# Antibody mutations at the surface of a DUF3718 protein

The target is a DUF3718 domain-containing protein from Paraglaciecola. Its site combines helices with an adjoining loop, offering hydrophobic side chains, polar groups and exposed backbone.

Target sequence: MKKIIIGSIITAGILLTGSAQAKYIDKNTEANLVKICEAIKSNSRIRLNLAIEDSGITAKAVSKGLVCNGYDPVTFAIINKAQNTAKFMARKGNVDYEALLAKL

Starting antibody Fv: VH: QVQLVQSGAEVKKPGASVKVSCKGSGYTFDKDTIHWVRQAPGQRLEWIGEIIINVGLTKYNQKFKGRVTLTVDISASTAYMELSSLRSEDTAVYYCARGKFLNSYGGYLDIWGQGTLVTVSS VL: DVVMTQSPLSLPVTPGEPASISCRSSQSLGVFSVGKNLNWYLQKPGQSPQLLIYGASNRASGVPDRFSGSGSGTDFTLKISRVEAEDVGVYYCMQNFQVPRTFGQGTKVEIK

A model of the two together, with the target as the first chain:
């Protein structure tokens, strides 16, 4: 079975220790996700790595589960012409970036 | 004023193709998305797909994959949706809409075309 | 696919009275994402849809303040504090969390 969404797992793990009642991420967690999305857009791998580290979320979990403006991180980076962060996120998600570009 | 103007109504037979155009005016047609949405008589809105204009990247509703092609001509400020192998169930009004991103909010469809009625009849 | 479920599907309202429309998603729309990925559209009779609310709670340009949106996760609400005759039409919620983007069934708001 395909690993459906790491984001779903992370979302539950970020907000609650074993509870499913919270339907929202807290303001600090949302701010961290915004910071990661902005870092992706910036095309700076250093800024992105720092934002991920500051978030307490693994880079792999971000690559698999984060949604920026309705897109996965690699697609979001491509939309913003952010080649360095696109490659960074594809590598962390074990996505063949060159194969993905060939499909465009 | 900012607007999207679509091509006129079409009548097609089953098995044919239709290509609907969507021309943008009053804004720069290179940094947004164009979405295509249809509405069969008495039915809800149904998302067909989107094209991210500046990179040509498309996303399709899998229901239509294989039958729909989205393209854009940036120099003409025009997006196109082509739907092939038409069936009577494809009878609907087809809309194009501009997708916008605002800061950290998800995308939303702020400007809609007037709609193009496509009728598929035997 | 994320299934969007609206209620009620038909909402007759006396002018000047409040109206409330519920939209529920089959999965969370904002738990691991930037922005709330829910928008509201109004389709007036014979017209194209028009944007009312984006990001669950933000009014689009030119939308009167009698319209308000709220909610997050799986449960969202559109409220009209005092319905006016020009508010008649079909209201749709839409998720932009994942592909395919999906709409609710629509809520037909009508006078009387």
């Amino acid at each position: 079975m395909k690993k459906i969404i790491i984001g779903s797992i992370i979302t539950a793990g970020i907000l609650l220790t074993g509870s499913a009642q919270a339907k929202y991420i807290d303001k600090n967690t949302e701010a961290n996700l915004v910071k990661i999305c902005e870092a992706i857009k910036s095309n700076s791998r250093i800024r992105l790595n720092l934002a991920i580290e500051d978030s307490g979320i693994t880079a792999k979990a971000v690559s698999k589960g984060l949604v920026c403006n309705g897109y996965d991180p690699v697609t979001f980076a491509i939309i913003n012409k952010a080649q360095n962060t696109a490659k960074f996120m594809a590598r962390k998600g074990n996505v063949d970036y060159e194969a993905l570009l060939a499909k465009l | 004023q900012v607007q999207l103007v679509q091509s006129g109504a079409e009548v097609k037979k089953p098995g044919a193709s239709v290509k609907v155009s969507c021309k943008g005016s009053g804004y720069t047609f290179d940094k947004d998305t164009i979405h295509w949405v249809r509405q069969a008589p008495g039915q809800r809105l149904e998302w067909i797909g989107e094209i991210i204009i500046n990179v040509g990247l498309t996303k399709y509703n899998q229901k239509f994959k294989g039958r729909v092609t989205l393209t854009v001509d940036i120099s003409a400020s025009t997006a196109y949706m082509e739907l092939s192998s038409l069936r009577s169930e494809d009878t609907a009004v087809y809309y194009c809409a501009r997708g916008k991103f605002l800061n950290s909010y998800g995308g939303y469809l702020d400007i809609w075309g007037q709609g193009t009625l496509v009728t598929v009849s035997s | 696919d994320v299934v969007m479920t609206q209620s009620p599907l038909s909402l007759p309202v006396t002018p000047g009275e409040p109206a409330s429309i519920s939209c529920r998603s089959s999965q969370s729309l904002g738990v691991f994402s930037v922005g709330k990925n829910l928008n509201w559209y109004l389709q007036k009779p014979g017209q194209s849809p028009q944007l009312l609310i984006y990001g669950a709670s933000n009014r689009a340009s030119g939308v009167p303040d009698r319209f308000s949106g709220s909610g997050s996760g799986t449960d969202f609400t559109l409220k009209i504090s005092r319905v006016e005759a020009e508010d008649v039409g079909v209201y749709y919620c839409m998720q932009n969390f994942q592909v395919p983007r999906t709409f609710g069934q629509g809520t037909k708001v009508e006078i009387k």

All structures and binding effects described here come from computation, not measurement. Antibody residues carry H: for the heavy chain or L: for the light chain and are numbered sequentially along each. Target residues have no prefix. Each step mutates the reference, the best design so far, and is compared with it.

## Step 1: L:F32Y

L:F32 in CDR-L1 rests against L33, I57, G65 and L66, and its backbone hydrogen-bonds to that of V67. What does tyrosine do here?

Predicted binding is about the same, and the reference stays. Tyrosine keeps these contacts except L66, while H:F101 loses N69. The shared aromatic ring probably does most of the work.

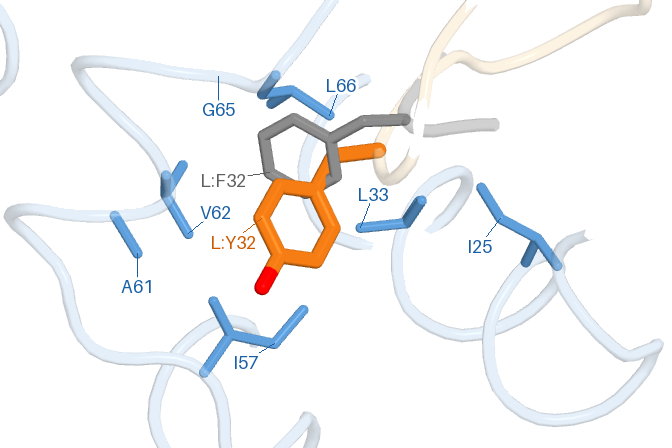
L:F32Y, with the old side chain gray, the new one orange and target residues, including L33, I57 and L66, blue. In every panel, a dashed line is a polar contact in that particular model; the text follows the consensus of the predictions, so the two can differ.

## Step 2: H:N103M, H:Y105R and L:G30H

H:N103 and H:Y105 in CDR-H3 only graze N69, as L:G30 does I25. How do methionine, arginine and histidine compare?

Together they leave expected affinity essentially unchanged and are not kept. H:M103 lies against C37, E38 and F76, H:R105 has no lasting partner, and L:H30 brushes E30. Added contacts need not bring a net gain.

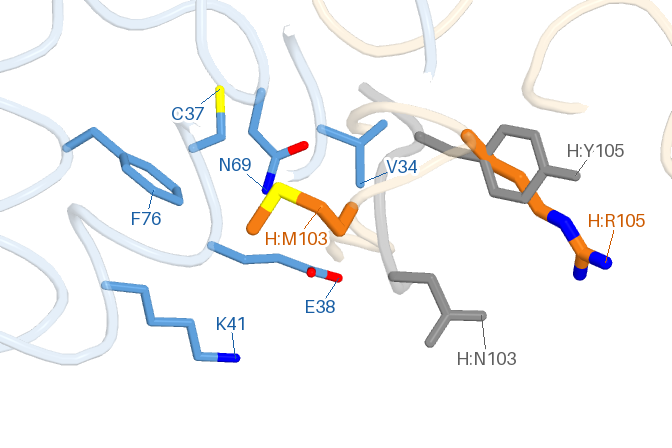
H:N103M and H:Y105R, with target residues including C37, E38, N69 and F76.

## Step 3: H:E50R

H:E50 in CDR-H2 lies against Y71 and hydrogen-bonds to it. What follows from a change to arginine?

The mutation is predicted to impair binding, so glutamate stays. The variant cannot be placed reliably on the target. A carboxylate can accept a hydrogen bond from the tyrosine hydroxyl, a role the longer, positive arginine probably cannot fill.

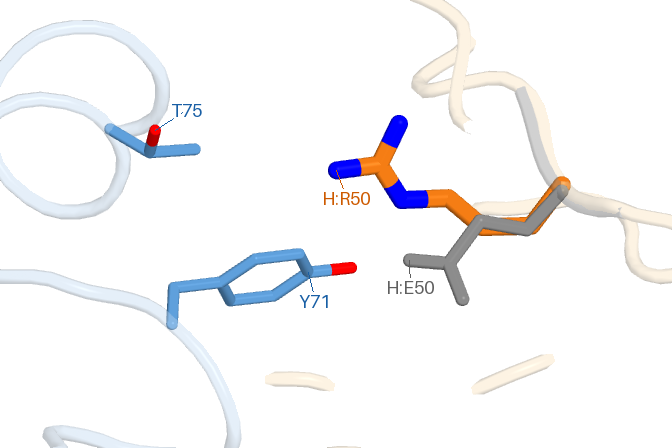
H:E50R laid onto the reference pose, beside target Y71 and T75.

## Step 4: L:S33R

The small L:S33 sits against V67. What happens when it becomes arginine?

Predicted binding is weaker, and the mutation is dropped. The arrangement of the complex is uncertain, but a long, charged side chain may be hard to accommodate beside this hydrophobic residue.

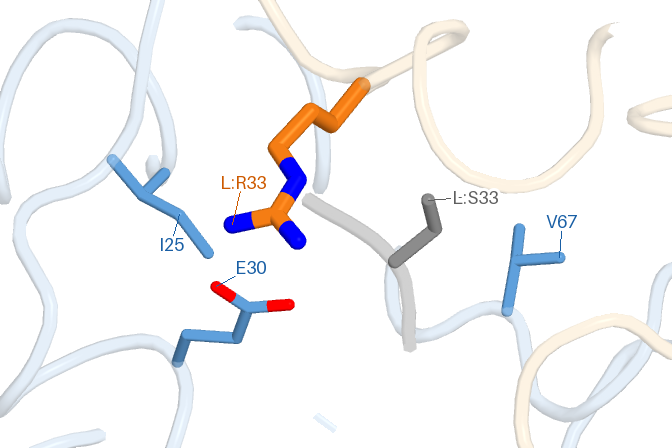
L:S33R laid onto the reference pose, with target I25, E30 and V67.

## Step 5: L:G30I, L:V34I and L:N96P

L:V34 contacts L33, V34 and C37 and shares a backbone hydrogen bond with V67. L:G30 skims I25, and L:N96 skims N69 and G70. What do two isoleucines and a proline do?

The set is expected to reduce affinity and is discarded. No dependable pose emerges. Crowding by isoleucine or backbone restriction by proline could contribute, but their effects cannot be separated.

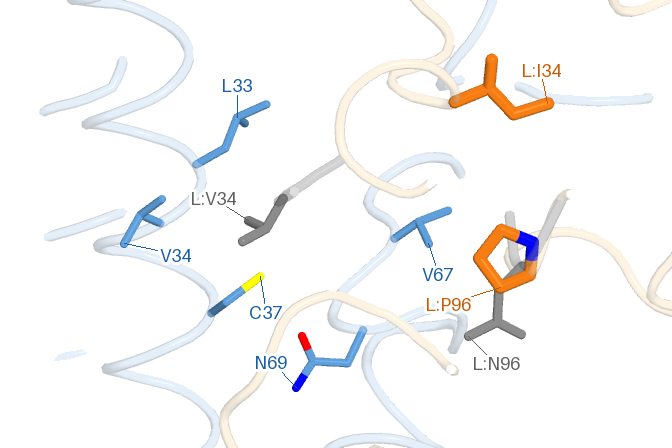
L:V34I and L:N96P laid onto the reference pose, with target L33, V34, C37, V67 and N69.

## Step 6: H:S104E

H:S104 has only marginal contact with N69. Does glutamate make a difference?

Predicted binding holds level, and serine remains. Glutamate finds no steady partner, which may explain why its charge matters little here.

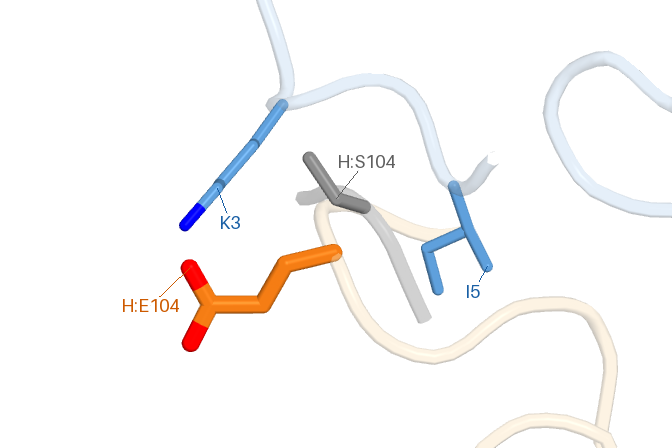
H:S104E, with the old binder laid onto the new pose and target K3 and I5 drawn.

## Step 7: L:R101S

L:R101 in CDR-L3 hydrogen-bonds to the backbone of G70. How does serine fare?

Weaker binding is predicted, so arginine stays. The model offers no trustworthy placement, but serine is probably too short to reach the same backbone carbonyl.

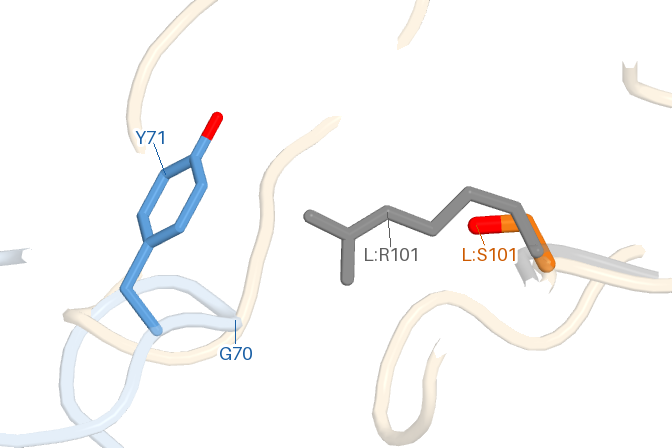
L:R101S laid onto the reference pose, beside target G70 and Y71.

## Step 8: L:S33V

What if L:S33, which touches V67, becomes valine?

Expected affinity is much the same, and the reference stands. Valine keeps the V67 contact, and a backbone hydrogen bond appears between H:L102 and N69. This position seems to tolerate a compact side chain more readily than arginine.

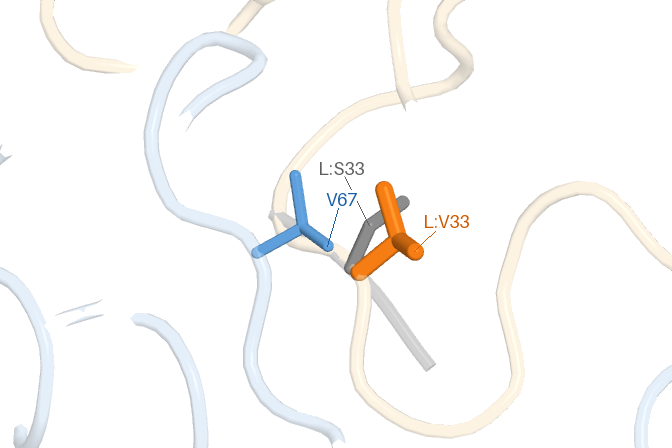
L:S33V beside target V67.

## Step 9: H:T33P, H:L102I and H:Y105L

H:T33 in CDR-H1 grazes Y71, H:L102 has no steady contact, and H:Y105 just reaches N69. What comes of proline, isoleucine and leucine in their places?

The trio is predicted to improve binding, and this variant becomes the reference. H:L105 settles against L33 and V34 and makes a backbone hydrogen bond to N69, while H:P33 and H:I102 only brush Y71 and N69, respectively. H:V55 gains contact with I79 and H:S104 with C37, although L:F32 loses its backbone bond to V67. Leucine's fit against the hydrophobic helix face is a plausible cause, but no mutation is tested alone.

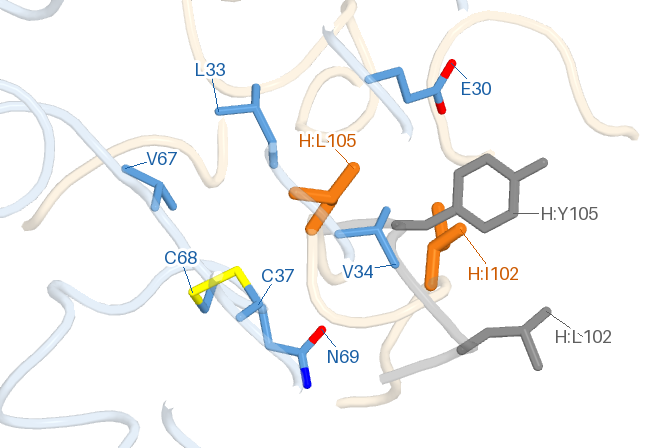
H:Y105L and H:L102I, with the old binder laid onto the new pose and target residues including L33, V34 and N69.

## Step 10: H:G107Q

H:G107 has no side chain and scarcely meets N69. What does glutamine change?

It is expected to enhance affinity and is carried forward. H:Q107 hydrogen-bonds to Y71 and the backbone of N69, while H:S104 loses C37. An amide can both donate and accept hydrogen bonds, which likely helps it bridge two points on the target loop.

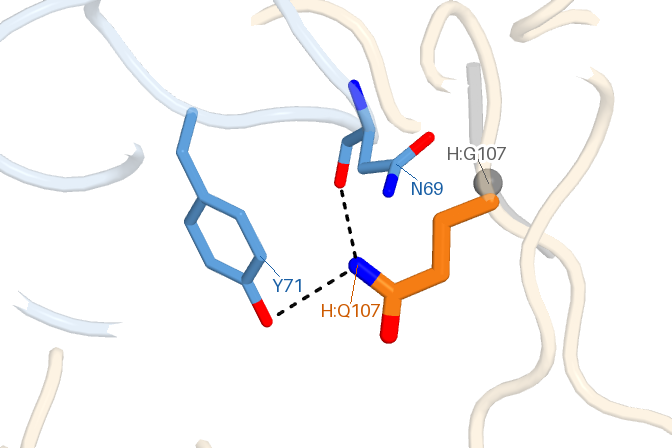
H:G107Q with target N69 and Y71.

## Step 11: L:N96M

L:N96 now makes only a glancing contact with G70. How does methionine compare?

Predicted binding is stronger, and L:N96M joins the reference. Methionine also hardly reaches G70. Elsewhere, L:F32 gains A61 and H:S104 loses a backbone hydrogen bond to N69. These contacts do not clearly explain the gain.

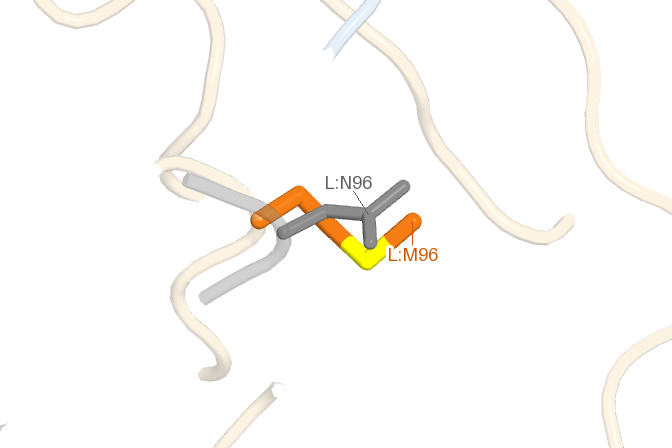
L:N96M, with no target residue near enough to draw.

## Step 12: L:V34K

In this reference, L:V34 leans on the acidic E30. What happens with lysine there?

The mutation is expected to reduce affinity and is left behind. Lysine makes no lasting target contact, L:F32 loses A61 and L66, and H:L105 loses a backbone hydrogen bond to N69. A nearby opposite charge does not guarantee a salt bridge, and the longer side chain may unsettle CDR-L1.

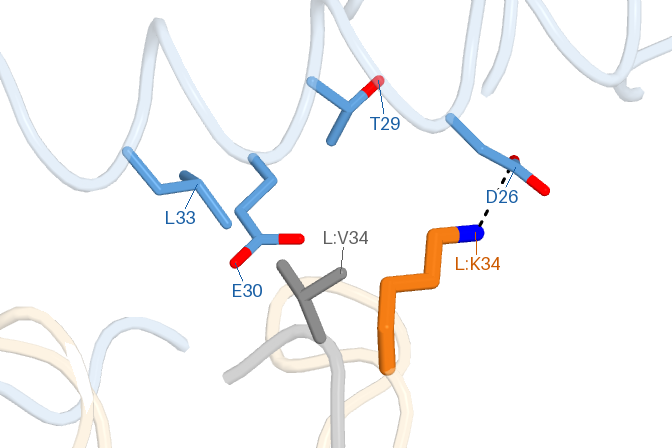
L:V34K with target D26, T29, E30 and L33.

## Step 13: H:F101I

H:F101 in CDR-H3 lies against N69 and Y71. What is the effect of isoleucine?

Predicted binding is far weaker, so phenylalanine stays. Isoleucine keeps N69 but loses Y71, the pose shifts, and H:L105 loses a backbone hydrogen bond to N69. The broad, flat ring appears to provide support that a branched hydrophobic group cannot.

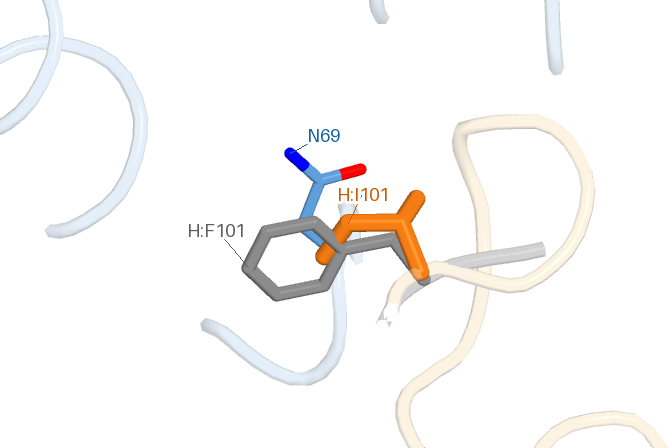
H:F101I beside target N69, with the old binder laid onto the new pose.

## Step 14: L:V31F

L:V31 contacts I25. How does the larger phenylalanine fare?

No appreciable change in binding is predicted, and valine is retained. The ring merely brushes L33, suggesting that its extra surface goes largely unused.

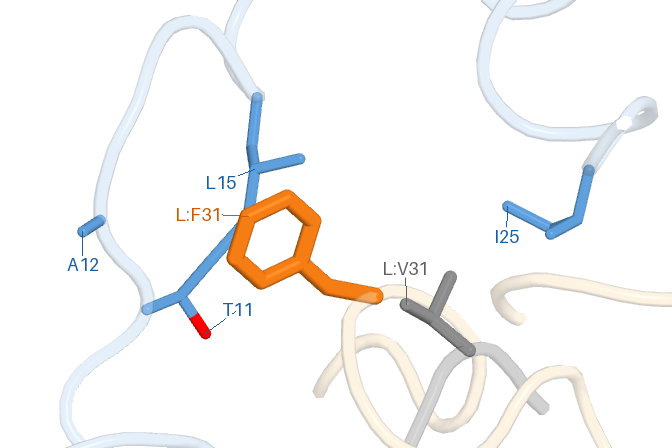
L:V31F with target T11, A12, L15 and I25.

## Step 15: L:F97V

L:F97 in CDR-L3 rests on V67. What follows when it becomes valine?

This mutation is predicted to improve binding and enters the reference. Valine only grazes V67, but L:F32 regains its backbone bond to that residue, while H:L105 loses a backbone hydrogen bond to N69. Less bulk may let CDR-L1 sit better against the target loop, though the contacts alone do not settle the reason.

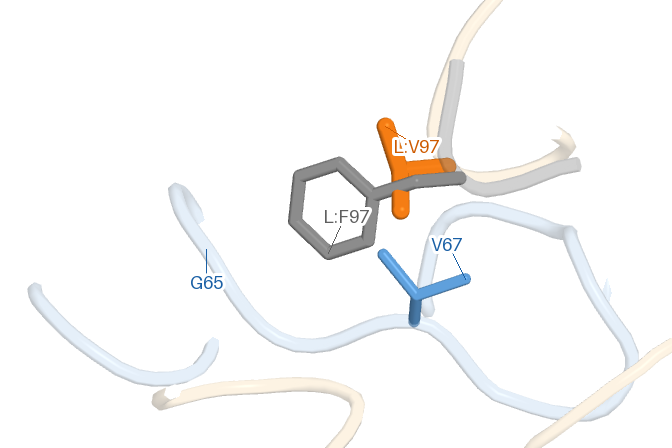
L:F97V with target G65 and V67.

## Step 16: L:V31F

With L:F97V in place, L:V31 lightly touches T29 and L33. What does phenylalanine do in this setting?

Expected affinity is again about the same, so the reference holds. L:F31 and L:V34 both contact I25, while L:F32 loses its backbone bond to V67. The gains and the loss may offset each other.

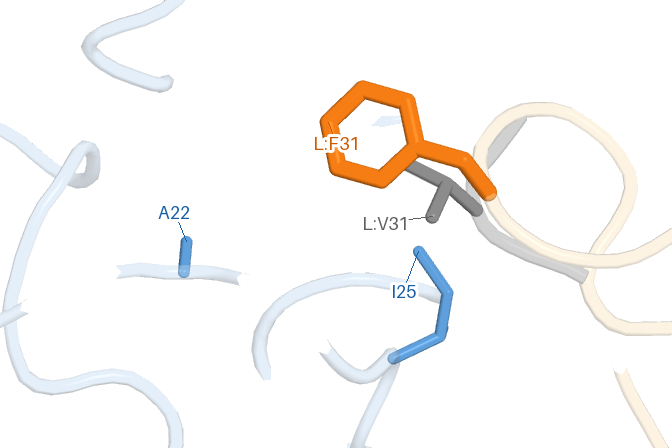
L:V31F with target A22 and I25.

## Step 17: H:S104G, H:L105R and L:S33G

H:S104 now hydrogen-bonds to E38, and H:L105 covers L33 and V34. Both make backbone bonds with N69, and H:L105 also with G70. L:S33 skims L33 and V67. What do two glycines and an arginine bring?

The combination is predicted to impair binding severely and is not kept. H:R105 retains V34 and forms a salt bridge with E30, but loses L33 and G70. Meanwhile, E30 loses its hydrogen bond with H:N103 and its salt bridge with L:K36. H:G104 no longer reaches E38, and L:G33 only brushes V67.

Backbone bonding to N69 persists, and H:L57 and H:F101 gain T75 and Y71, respectively. Arginine may displace the existing partners of E30, and the glycines may loosen their loops. No single mutation can be blamed: H:R105 also appears in the neutral step 2, although there it replaces a loosely engaged tyrosine.

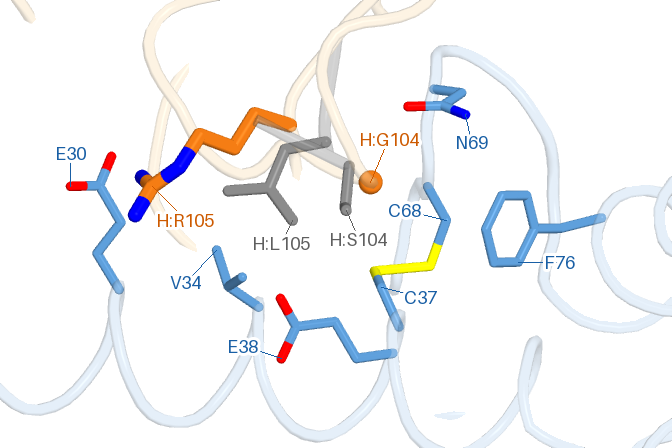
H:L105R and H:S104G, with target residues including E30, V34, E38 and N69.

## Step 18: H:I52M

H:I52 in CDR-H2 nestles against Y71 and I79. How does methionine compare?

Predicted binding is comparable, and isoleucine stays. Methionine keeps both contacts, H:V55 gains K81, and L:F32 loses its backbone bond to V67. Either hydrophobic side chain seems to suit this patch.

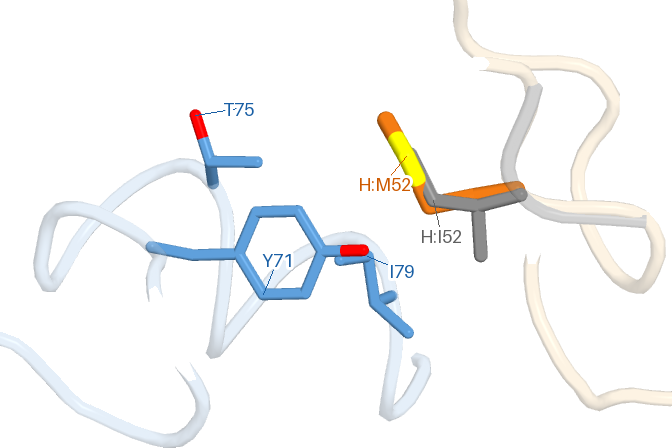
H:I52M with target Y71, T75 and I79.

## What this target wants from a binder

The best design overall is the reference from step 15, carrying H:T33P, H:L102I, H:Y105L, H:G107Q, L:N96M and L:F97V. Its modelled interface is confident, and its predicted binding is far stronger than that of the starting antibody.

Final sequence: VH: QVQLVQSGAEVKKPGASVKVSCKGSGYTFDKDPIHWVRQAPGQRLEWIGEIIINVGLTKYNQKFKGRVTLTVDISASTAYMELSSLRSEDTAVYYCARGKFINSLGQYLDIWGQGTLVTVSS VL: DVVMTQSPLSLPVTPGEPASISCRSSQSLGVFSVGKNLNWYLQKPGQSPQLLIYGASNRASGVPDRFSGSGSGTDFTLKISRVEAEDVGVYYCMQMVQVPRTFGQGTKVEIK

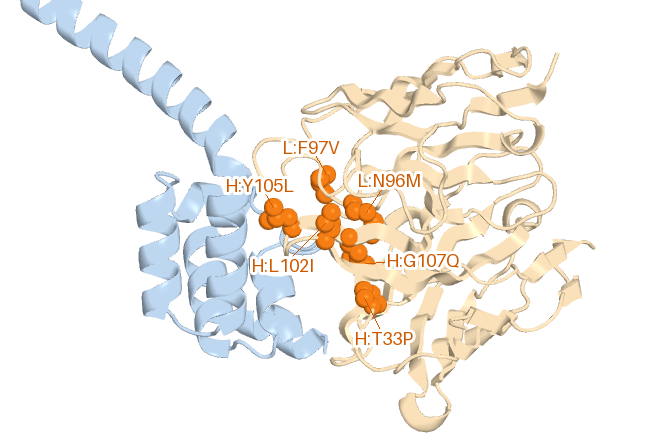
The whole final complex, with the target pale blue, the binder pale orange and side chains that differ from the start as orange spheres.

The predictions favor a close hold on the target loop from V67 to Y71. That means glutamate at H:50 to bond with Y71, glutamine at H:107 to bridge N69 and Y71, and arginine at L:101 to reach the G70 backbone. Aromatic rings suit H:101, beside N69, and L:32, where either phenylalanine or tyrosine covers I57 and G65.

On the helices, they favor aliphatic side chains: isoleucine or methionine at H:52 against I79, and leucine at H:105 against L33 and V34, though the evidence for leucine comes from combined mutations. Polar contacts border that leucine, with H:N103 and L:K36 engaging E30 and H:S104 engaging E38. Methionine at L:96 and valine at L:97 are also preferred, despite little direct contact.

The predictions argue against reversing the charge at H:50, shortening L:R101 to serine, removing the ring at H:101, or placing long, positive side chains at L:33 or L:34. They also strongly disfavor arginine at H:105 combined with glycines at H:104 and L:33, even though that variant forms a new salt bridge.